# Nanobody designs against a TfoX N-terminal domain-containing protein

The target is a TfoX N-terminal domain-containing protein from Planctomycetota.

Target sequence: MSEATETQTLGRAELDQLAKPRYGSFTLPTGARIVFMSLRRSVLYAIDAGVFDSEGNQVEGRLRERPARILAACLCDSKGARLYRDDEWERVDNLPPDVFEPLWAAVRKHLGFDDKAADDEAADSAKN

Starting nanobody (the binder), numbered sequentially along the chain: EVQLVESGGGLVQAGGSLRLSCVASGIDISDEIMAWYRQPPGNERDWVATIIDDAIDYADSVKGRFTVSRDNAKNTLYLQMNSLEPEDTATYYCWDKNNDIWGQGTLVTVSS

The two are predicted to dock like this:
């Protein structure tokens, strides 16, 4: 059941508030939790810089590194402090696939990436 | 403007229960890191509990006696305090990390 709400036109203060991190979590089968935060568009763009060369071709390896680089920027403790620096993305890439892939799916959904695509990718990975 | 308003404090006998409320405006508490702190008379603020999404961490001194919950429709954070002890006497504050904003506090006094 959905209800209509009154429309609000947002000003600068409201947009600045939307720019602050939003937090989510992922729960392992053990019950342990991993916390993550949303990213500003500028951070995602910086991570994506260099994925394509000046001719529009993918740079080998950079697209494959993207999930770990995004996770390094997102993962935080319960007080919102980041767990990894940007240059520590390889430590995140060392997580086993049965942790990495579901975590990445949860983060993609939280960041507002295509929810259907994230769900489909997680399911496909489980089949492989 | 972000505001947090605590309520529900009062005088209660040891062993009793109270539920504190923190009503937020200007933020959506469902995706914030929020916390309860308390300041005993003449002391510094002590951390009580933190909530992020559905994950809640408690200080050892309150674990098993205090429960944090929230009502997203009312944009309200709760602290249910059971089995209260005189050392729980304090002013209780809610806090929002993104804005570093505190409520005005609500006093809880636990008599022996």
């Amino acid at each position: 059941m959905s209800e209509a709400t009154e429309t609000q036109t947002l000003g600068r203060a409201e947009l600045d508030q939307l720019a602050k991190p939003r937090y989510g979590s992922f729960t392992l089968p053990t019950g342990a939790r991993i916390v993550f935060m949303s990213l500003r568009r500028s951070v995602l763009y910086a991570i994506d810089a260099g994925v394509f060369d000046s001719e529009g071709n993918q740079v080998e390896g950079r697209l494959r590194e993207r999930p770990a680089r995004i996770l390094a920027a997102c993962l935080c403790d319960s007080k919102g402090a980041r767990l990894y620096r940007d240059d520590e993305w390889e430590r995140v890439d060392n997580l086993p696939p049965d942790v990495f892939e579901p975590l990445w799916a949860a983060v993609r959904k939280h960041l507002g990436f295509d929810d259907k695509a994230a769900d489909d990718e997680a399911a496909d990975s489980a089949k492989n | 403007e972000v505001q947090l308003v605590e309520s529900g404090g009062g005088l209660v006998q040891a062993g009793g229960s109270l539920r504190l409320s923190c009503v937020a405006s200007g933020i959506d508490i469902s995706d914030e890191i929020m916390a309860w702190y308390r300041q005993p008379p003449g002391n510094e603020r002590d951390w009580v509990a933190t909530i992020i999404d559905d994950a809640i961490d408690y200080a050892d001194s309150v674990k098993g006696r205090f429960t944090v919950s929230r009502d997203n429709a009312k944009n309200t954070l709760y602290l249910q305090m059971n089995s209260l002890e005189p050392e729980d006497t304090a002013t209780y504050y809610c806090w929002d990390k993104n804005n570093d904003i505190w409520g005005q506090g609500t006093l809880v006094t636990v008599s022996s």

All structures and binding outcomes here are computed, and none has been tested experimentally.

## Design 1: D53K, N98R

For the D53K/N98R variant, the predicted interface is far worse than that of the starting design, the first incumbent. Binder Asp53, in CDR2, originally lies against target Gly24 and Ser25 and hydrogen bonds to Ser25, including its backbone. Binder Asn98, in CDR3, rests on target Lys20 and hydrogen bonds to the Pro21 backbone. With long, positive side chains at both positions, no reliable complex emerges. They may be poorly suited to a site already rich in lysine and arginine, though their effects cannot be separated.

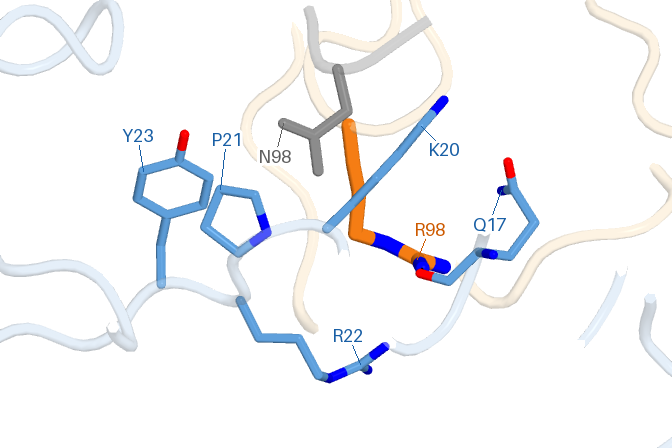
N98R near target Lys20, Pro21 and Arg22, with the old side chain gray, the new one orange and target residues blue. Throughout, dashed lines are the polar contacts of just the one model drawn; the text counts only contacts that most of the models share.

## Design 2: N98Q

N98Q is likely a major setback for predicted binding. Glutamine keeps the amide of binder Asn98 and adds just one methylene, yet the nanobody no longer has a dependable placement. The hydrogen bond to the target Pro21 backbone probably requires the amide at asparagine's shorter reach.

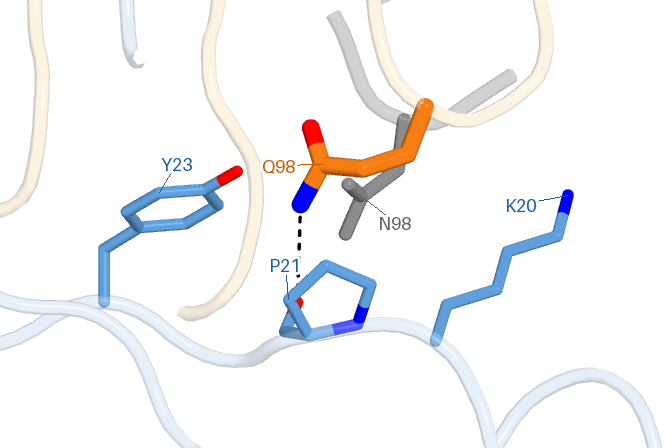
N98Q with target Lys20, Pro21 and Tyr23.

## Design 3: I56W

In the predictions, I56W appears to be neutral. Binder Ile56, in CDR2, only grazes target Arg33, whereas tryptophan lies against it. Aromatic rings often pair well with arginine, but this added contact brings no evident gain, and the incumbent keeps Ile56.

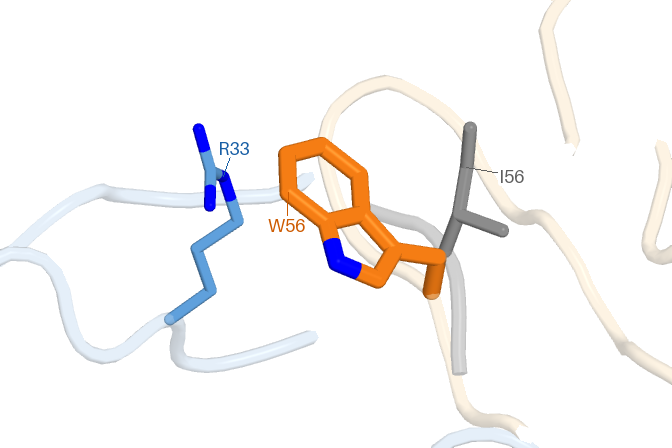
I56W beside target Arg33.

## Design 4: N98G

The N98G variant is expected to bind the target much less tightly than the incumbent. Glycine removes the binder side chain that meets target Lys20 and Pro21, and the binding orientation becomes uncertain. Since both lengthening and removing it are costly, Asn98 seems to supply a specific polar fit, and it may also help hold CDR3 in shape.

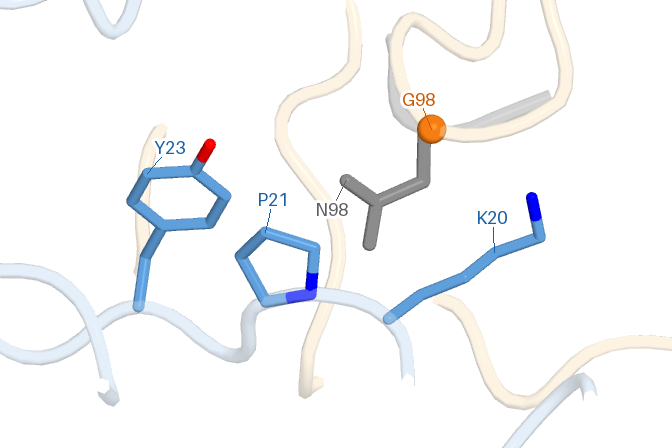
N98G with target Lys20, Pro21 and Tyr23.

## Design 5: I33L, A55V, K97E

The combination of I33L, A55V and K97E appears beneficial to predicted binding. In CDR1, binder Leu33 keeps isoleucine's contact with target Tyr23 but loses the one with Lys79. In CDR2, Val55 extends alanine's contact with target Arg33 to Val35, a natural hydrophobic partner. In CDR3, Glu97 trades lysine's packing against target Lys79 and Gly80 for a hydrogen bond to Tyr23.

Elsewhere, binder Asp31 gains a salt bridge to target Arg22, and binder Trp47 and Ile52 settle against target Lys79. No single replacement can take the credit, and all three enter the new incumbent.

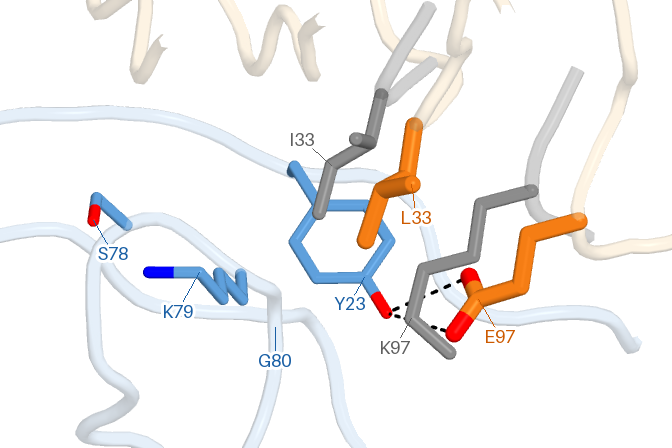
I33L and K97E near target Tyr23, Lys79 and Gly80.

## Design 6: L33I, N98T

For the L33I/N98T variant, the modelled interface binds worse. Binder Ile33 contacts target Tyr23 just as leucine does. Binder Thr98 still touches target Lys20 but lacks asparagine's hydrogen bonds to Lys20 and Pro21, and the bond from binder Glu97 to target Tyr23 also disappears. Earlier results make position 98 the likelier cause, although the return to isoleucine may contribute.

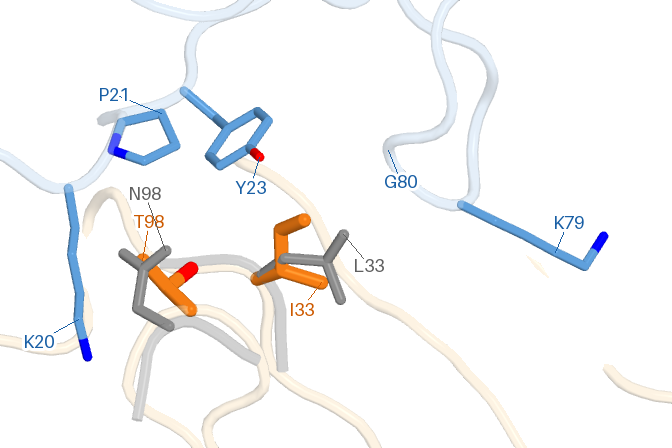
N98T and L33I near target Lys20, Pro21 and Tyr23.

## Design 7: D31T

D31T is likely an improvement in predicted binding. In CDR1, binder Thr31 keeps aspartate's packing against target Arg22 and its backbone-to-backbone hydrogen bond with Tyr23, while giving up the Arg22 salt bridge. The contacts do not explain the gain, but they show that this charge pair is dispensable in the model. Thr31 joins the incumbent.

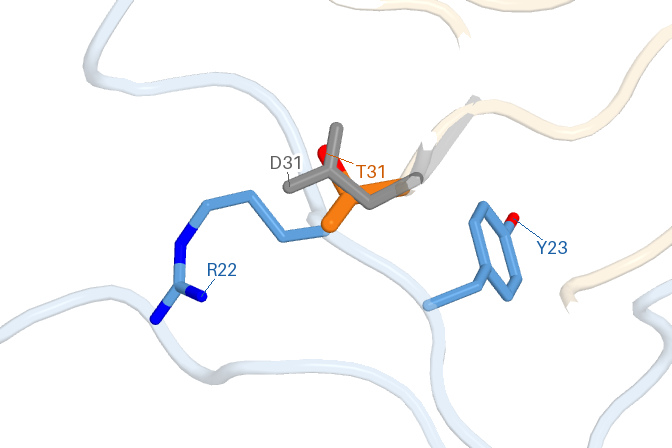
D31T beside target Arg22 and Tyr23.

## Design 8: G26L, D57L, N98H

By computation, G26L with D57L and N98H appears to compromise binding severely. In the incumbent, binder Gly26 in CDR1 just brushes target Gln17, while binder Asp57 in CDR2 hydrogen bonds to target Ser78 and forms a salt bridge with Lys79. Leucine can make neither of those bonds, and histidine puts a ring in place of the sensitive Asn98 amide. The variant has no trustworthy pose, and any of the three replacements could be responsible.

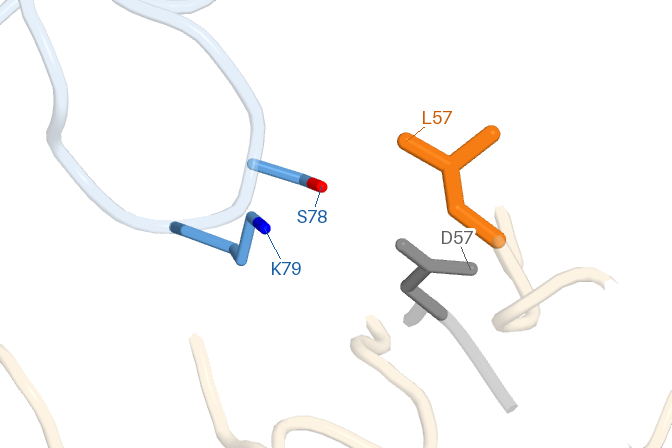
D57L beside target Ser78 and Lys79.

## Design 9: E32S, D53E, V55L

The E32S/D53E/V55L variant should, by prediction, bind far less tightly than the incumbent. Binder Glu32, in CDR1, has only glancing contact with target Gln17, Pro21 and Tyr23. The other two replacements lengthen closely engaged binder side chains: Asp53 at target Ser25, and Val55 at target Arg33 and Val35. No convincing complex is obtained. Glutamate preserves the charge at 53 but may overshoot Ser25, a possibility this combination cannot confirm.

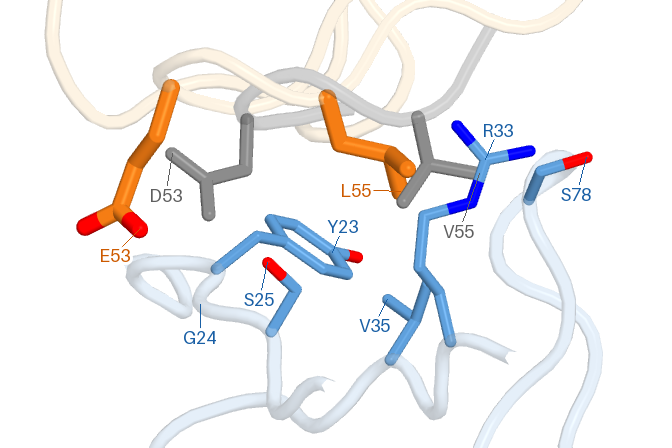
V55L and D53E near target Ser25, Arg33 and Val35.

## Design 10: S30E, L33D

S30E with L33D appears highly detrimental to predicted binding. Binder Ser30, in CDR1, has no stable target contact, whereas binder Leu33 rests against target Tyr23. The variant's position on the target is unresolved. Replacing a hydrophobic partner of the tyrosine ring with a carboxylate, which is costly to shield from water, is a plausible cause, but Glu30 is not ruled out.

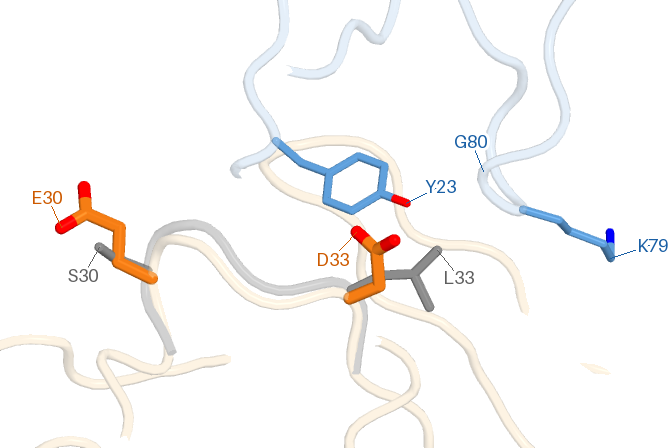
L33D and S30E laid onto the earlier design's pose, with target Tyr23, Lys79 and Gly80.

## Design 11: T31W, V55L

For the T31W/V55L variant, the predicted interface binds worse. Binder Trp31 keeps threonine's contacts with target Arg22 and Tyr23 and also reaches His110, while binder Leu33 picks up target Lys79. Binder Leu55, however, retains only target Arg33 and loses Val35. Valine's compact branch may fit that spot better, or the bulky tryptophan may be at fault. Either way, the added contacts do not yield a better design.

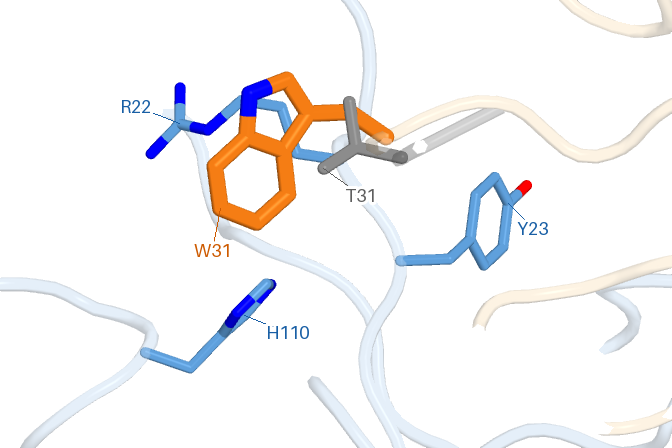
T31W with target Arg22, Tyr23 and His110.

## Design 12: L33F, I52Y, N99Q

Combining L33F, I52Y and N99Q is likely a large setback for modelled binding. Binder Leu33 and the CDR2 residue Ile52 both lie against target Tyr23, and Ile52 also touches Val35, Ser78 and Lys79. Two aromatic rings could overcrowd this shared space. Glutamine also lengthens binder Asn99, a CDR3 residue that hydrogen bonds to target Lys20. With no credible pose for the variant, these explanations remain tentative.

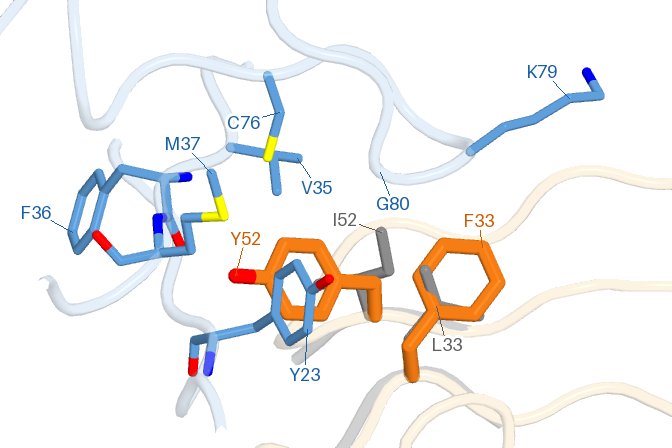
I52Y and L33F laid onto the earlier design's pose, near target Tyr23, Val35 and Lys79.

## Design 13: D54N, N99G

In the model, D54N with N99G appears to compromise binding heavily. Binder Asp54, in CDR2, forms a salt bridge with target Arg33, which neutral asparagine only skims. Binder Gly99 loses the hydrogen bond to target Lys20 and retains just a faint contact with Gln17. Binder Val55 gains contact with target Ser78, but this evidently does not offset losing polar links in two loops. Their separate costs are unknown here.

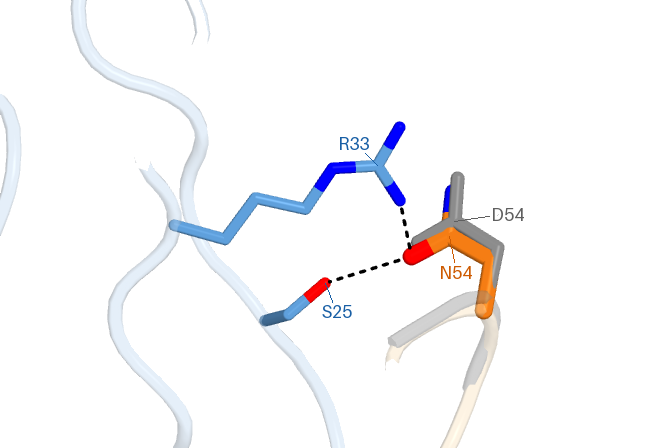
D54N near target Ser25 and Arg33.

## Design 14: I52A, E97K

The I52A/E97K variant is expected to bind the target more tightly than the incumbent. Where binder Ile52 presses against target Tyr23, Val35, Ser78 and Lys79, alanine only lightly touches the first three. Binder Lys97, the starting residue restored, gives up the hydrogen bond to target Tyr23 and rests on Gly80. Binder Leu33 regains contact with target Lys79.

A smaller residue at 52 may let its neighbors seat more comfortably, but the contacts offer no clear explanation and neither replacement is tested alone. Both pass into the new incumbent.

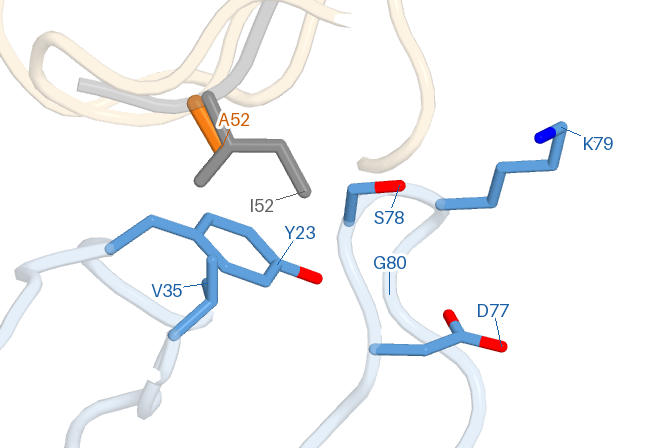
I52A near target Tyr23, Val35, Ser78 and Lys79.

## Design 15: I27D, L33F, N99Y

Together, I27D, L33F and N99Y appear strongly detrimental to predicted binding. In CDR1, binder Asp27 loses isoleucine's contact with target Gln17, and Phe33 adds Gly80 to leucine's contacts with target Tyr23 and Lys79. Binder Tyr99 leans on target Lys20 without asparagine's hydrogen bonds to Gln17 and Lys20.

The nanobody also shifts. Binder Ile29 gains a hydrogen bond to target Gln17, and binder Trp47 and Thr50 engage target Ser78. Meanwhile, binder Thr31 loses its hold on target Arg22 and Tyr23, and binder Asp53 loses its bond to the target Ser25 backbone. The new contacts seem a poor exchange for this pairing with the target's strand.

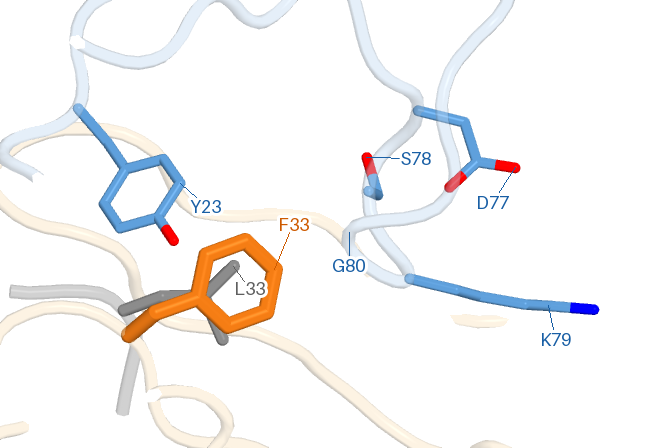
L33F near target Tyr23, Lys79 and Gly80.

## Design 16: T31V, D54N

For the T31V/D54N variant, the computed interface binds about the same. Binder Val31, similar in shape to threonine, preserves the contacts with target Arg22 and Tyr23, so the hydroxyl seems unnecessary. Binder Asn54 exchanges a hydrogen bond to target Ser25 and the Arg33 salt bridge for a backbone hydrogen bond to Arg33. This tolerance points toward N99G as the main problem in design 13, although the backgrounds differ. The incumbent stays.

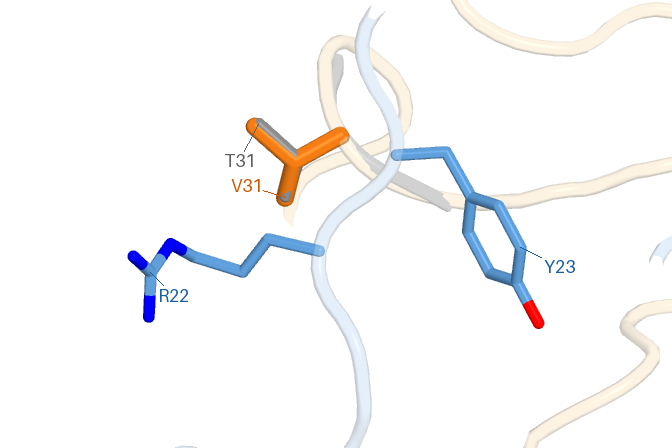
T31V beside target Arg22 and Tyr23.

## Design 17: D53G, D54V

D53G with D54V is likely a severe setback for predicted binding. Binder Gly53 makes only marginal contact with target Tyr23, Gly24 and Ser25, losing aspartate's hydrogen bonds. Binder Val54 has a backbone hydrogen bond to target Ser25 but no salt bridge to Arg33. Because design 16 tolerates losing that bridge, Asp53 is the likelier key loss, though valine may carry its own cost.

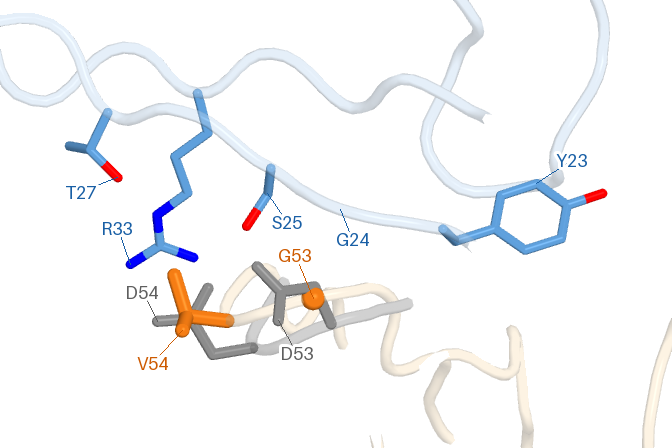
D53G and D54V near target Gly24, Ser25 and Arg33.

## The resulting design

The best overall is design 14, which differs from the start by D31T, I33L, I52A and A55V, with position 97 back at lysine. It is predicted to bind far better than the starting nanobody, and its modelled interface is of moderate confidence.

Final sequence: EVQLVESGGGLVQAGGSLRLSCVASGIDISTELMAWYRQPPGNERDWVATIADDVIDYADSVKGRFTVSRDNAKNTLYLQMNSLEPEDTATYYCWDKNNDIWGQGTLVTVSS

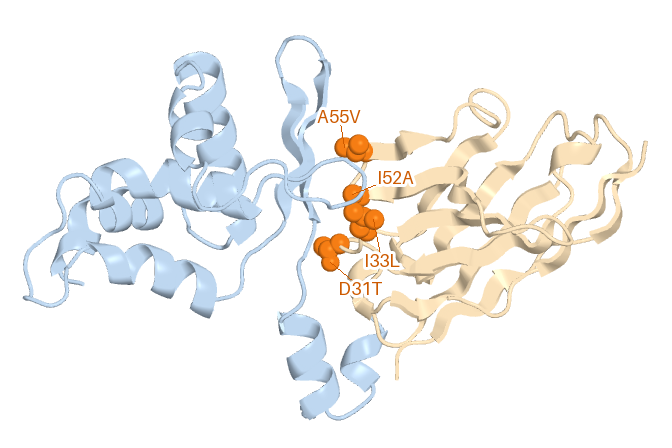
The whole final complex, with the target pale blue, the binder pale orange and side chains that differ from the start as orange spheres.

## What this target wants

The predictions favor short polar side chains along the target stretch from Lys20 to Ser25. The clearest case is binder Asn98 at target Lys20 and Pro21, where glutamine and glycine each do great harm alone. Binder Asp53 at target Ser25 and Asn99 at target Gln17 and Lys20 also look important: every design replacing either fares far worse, though always with other changes. Binder Asp57 suits target Ser78 and Lys79, on thinner evidence.

Around these anchors, the models prefer modest side chains on the binder: threonine or valine at 31 against target Arg22, leucine at 33 against Tyr23 and Lys79, alanine at 52, and valine at 55 against Arg33 and Val35. The preferences at 33, 52 and 55 come from combined replacements. Binder Ile27, Trp47 and Lys97 add packing against target Gln17, Lys79 and Gly80, respectively.

The predictions argue against resizing the polar anchors, putting a charge at 33, or adding aromatic bulk at 33 and 52. They also give little reason to chase salt bridges or extra contact for their own sake: the charges at binder positions 31 and 54 appear dispensable, and tryptophan at 56 adds contact without a predicted gain.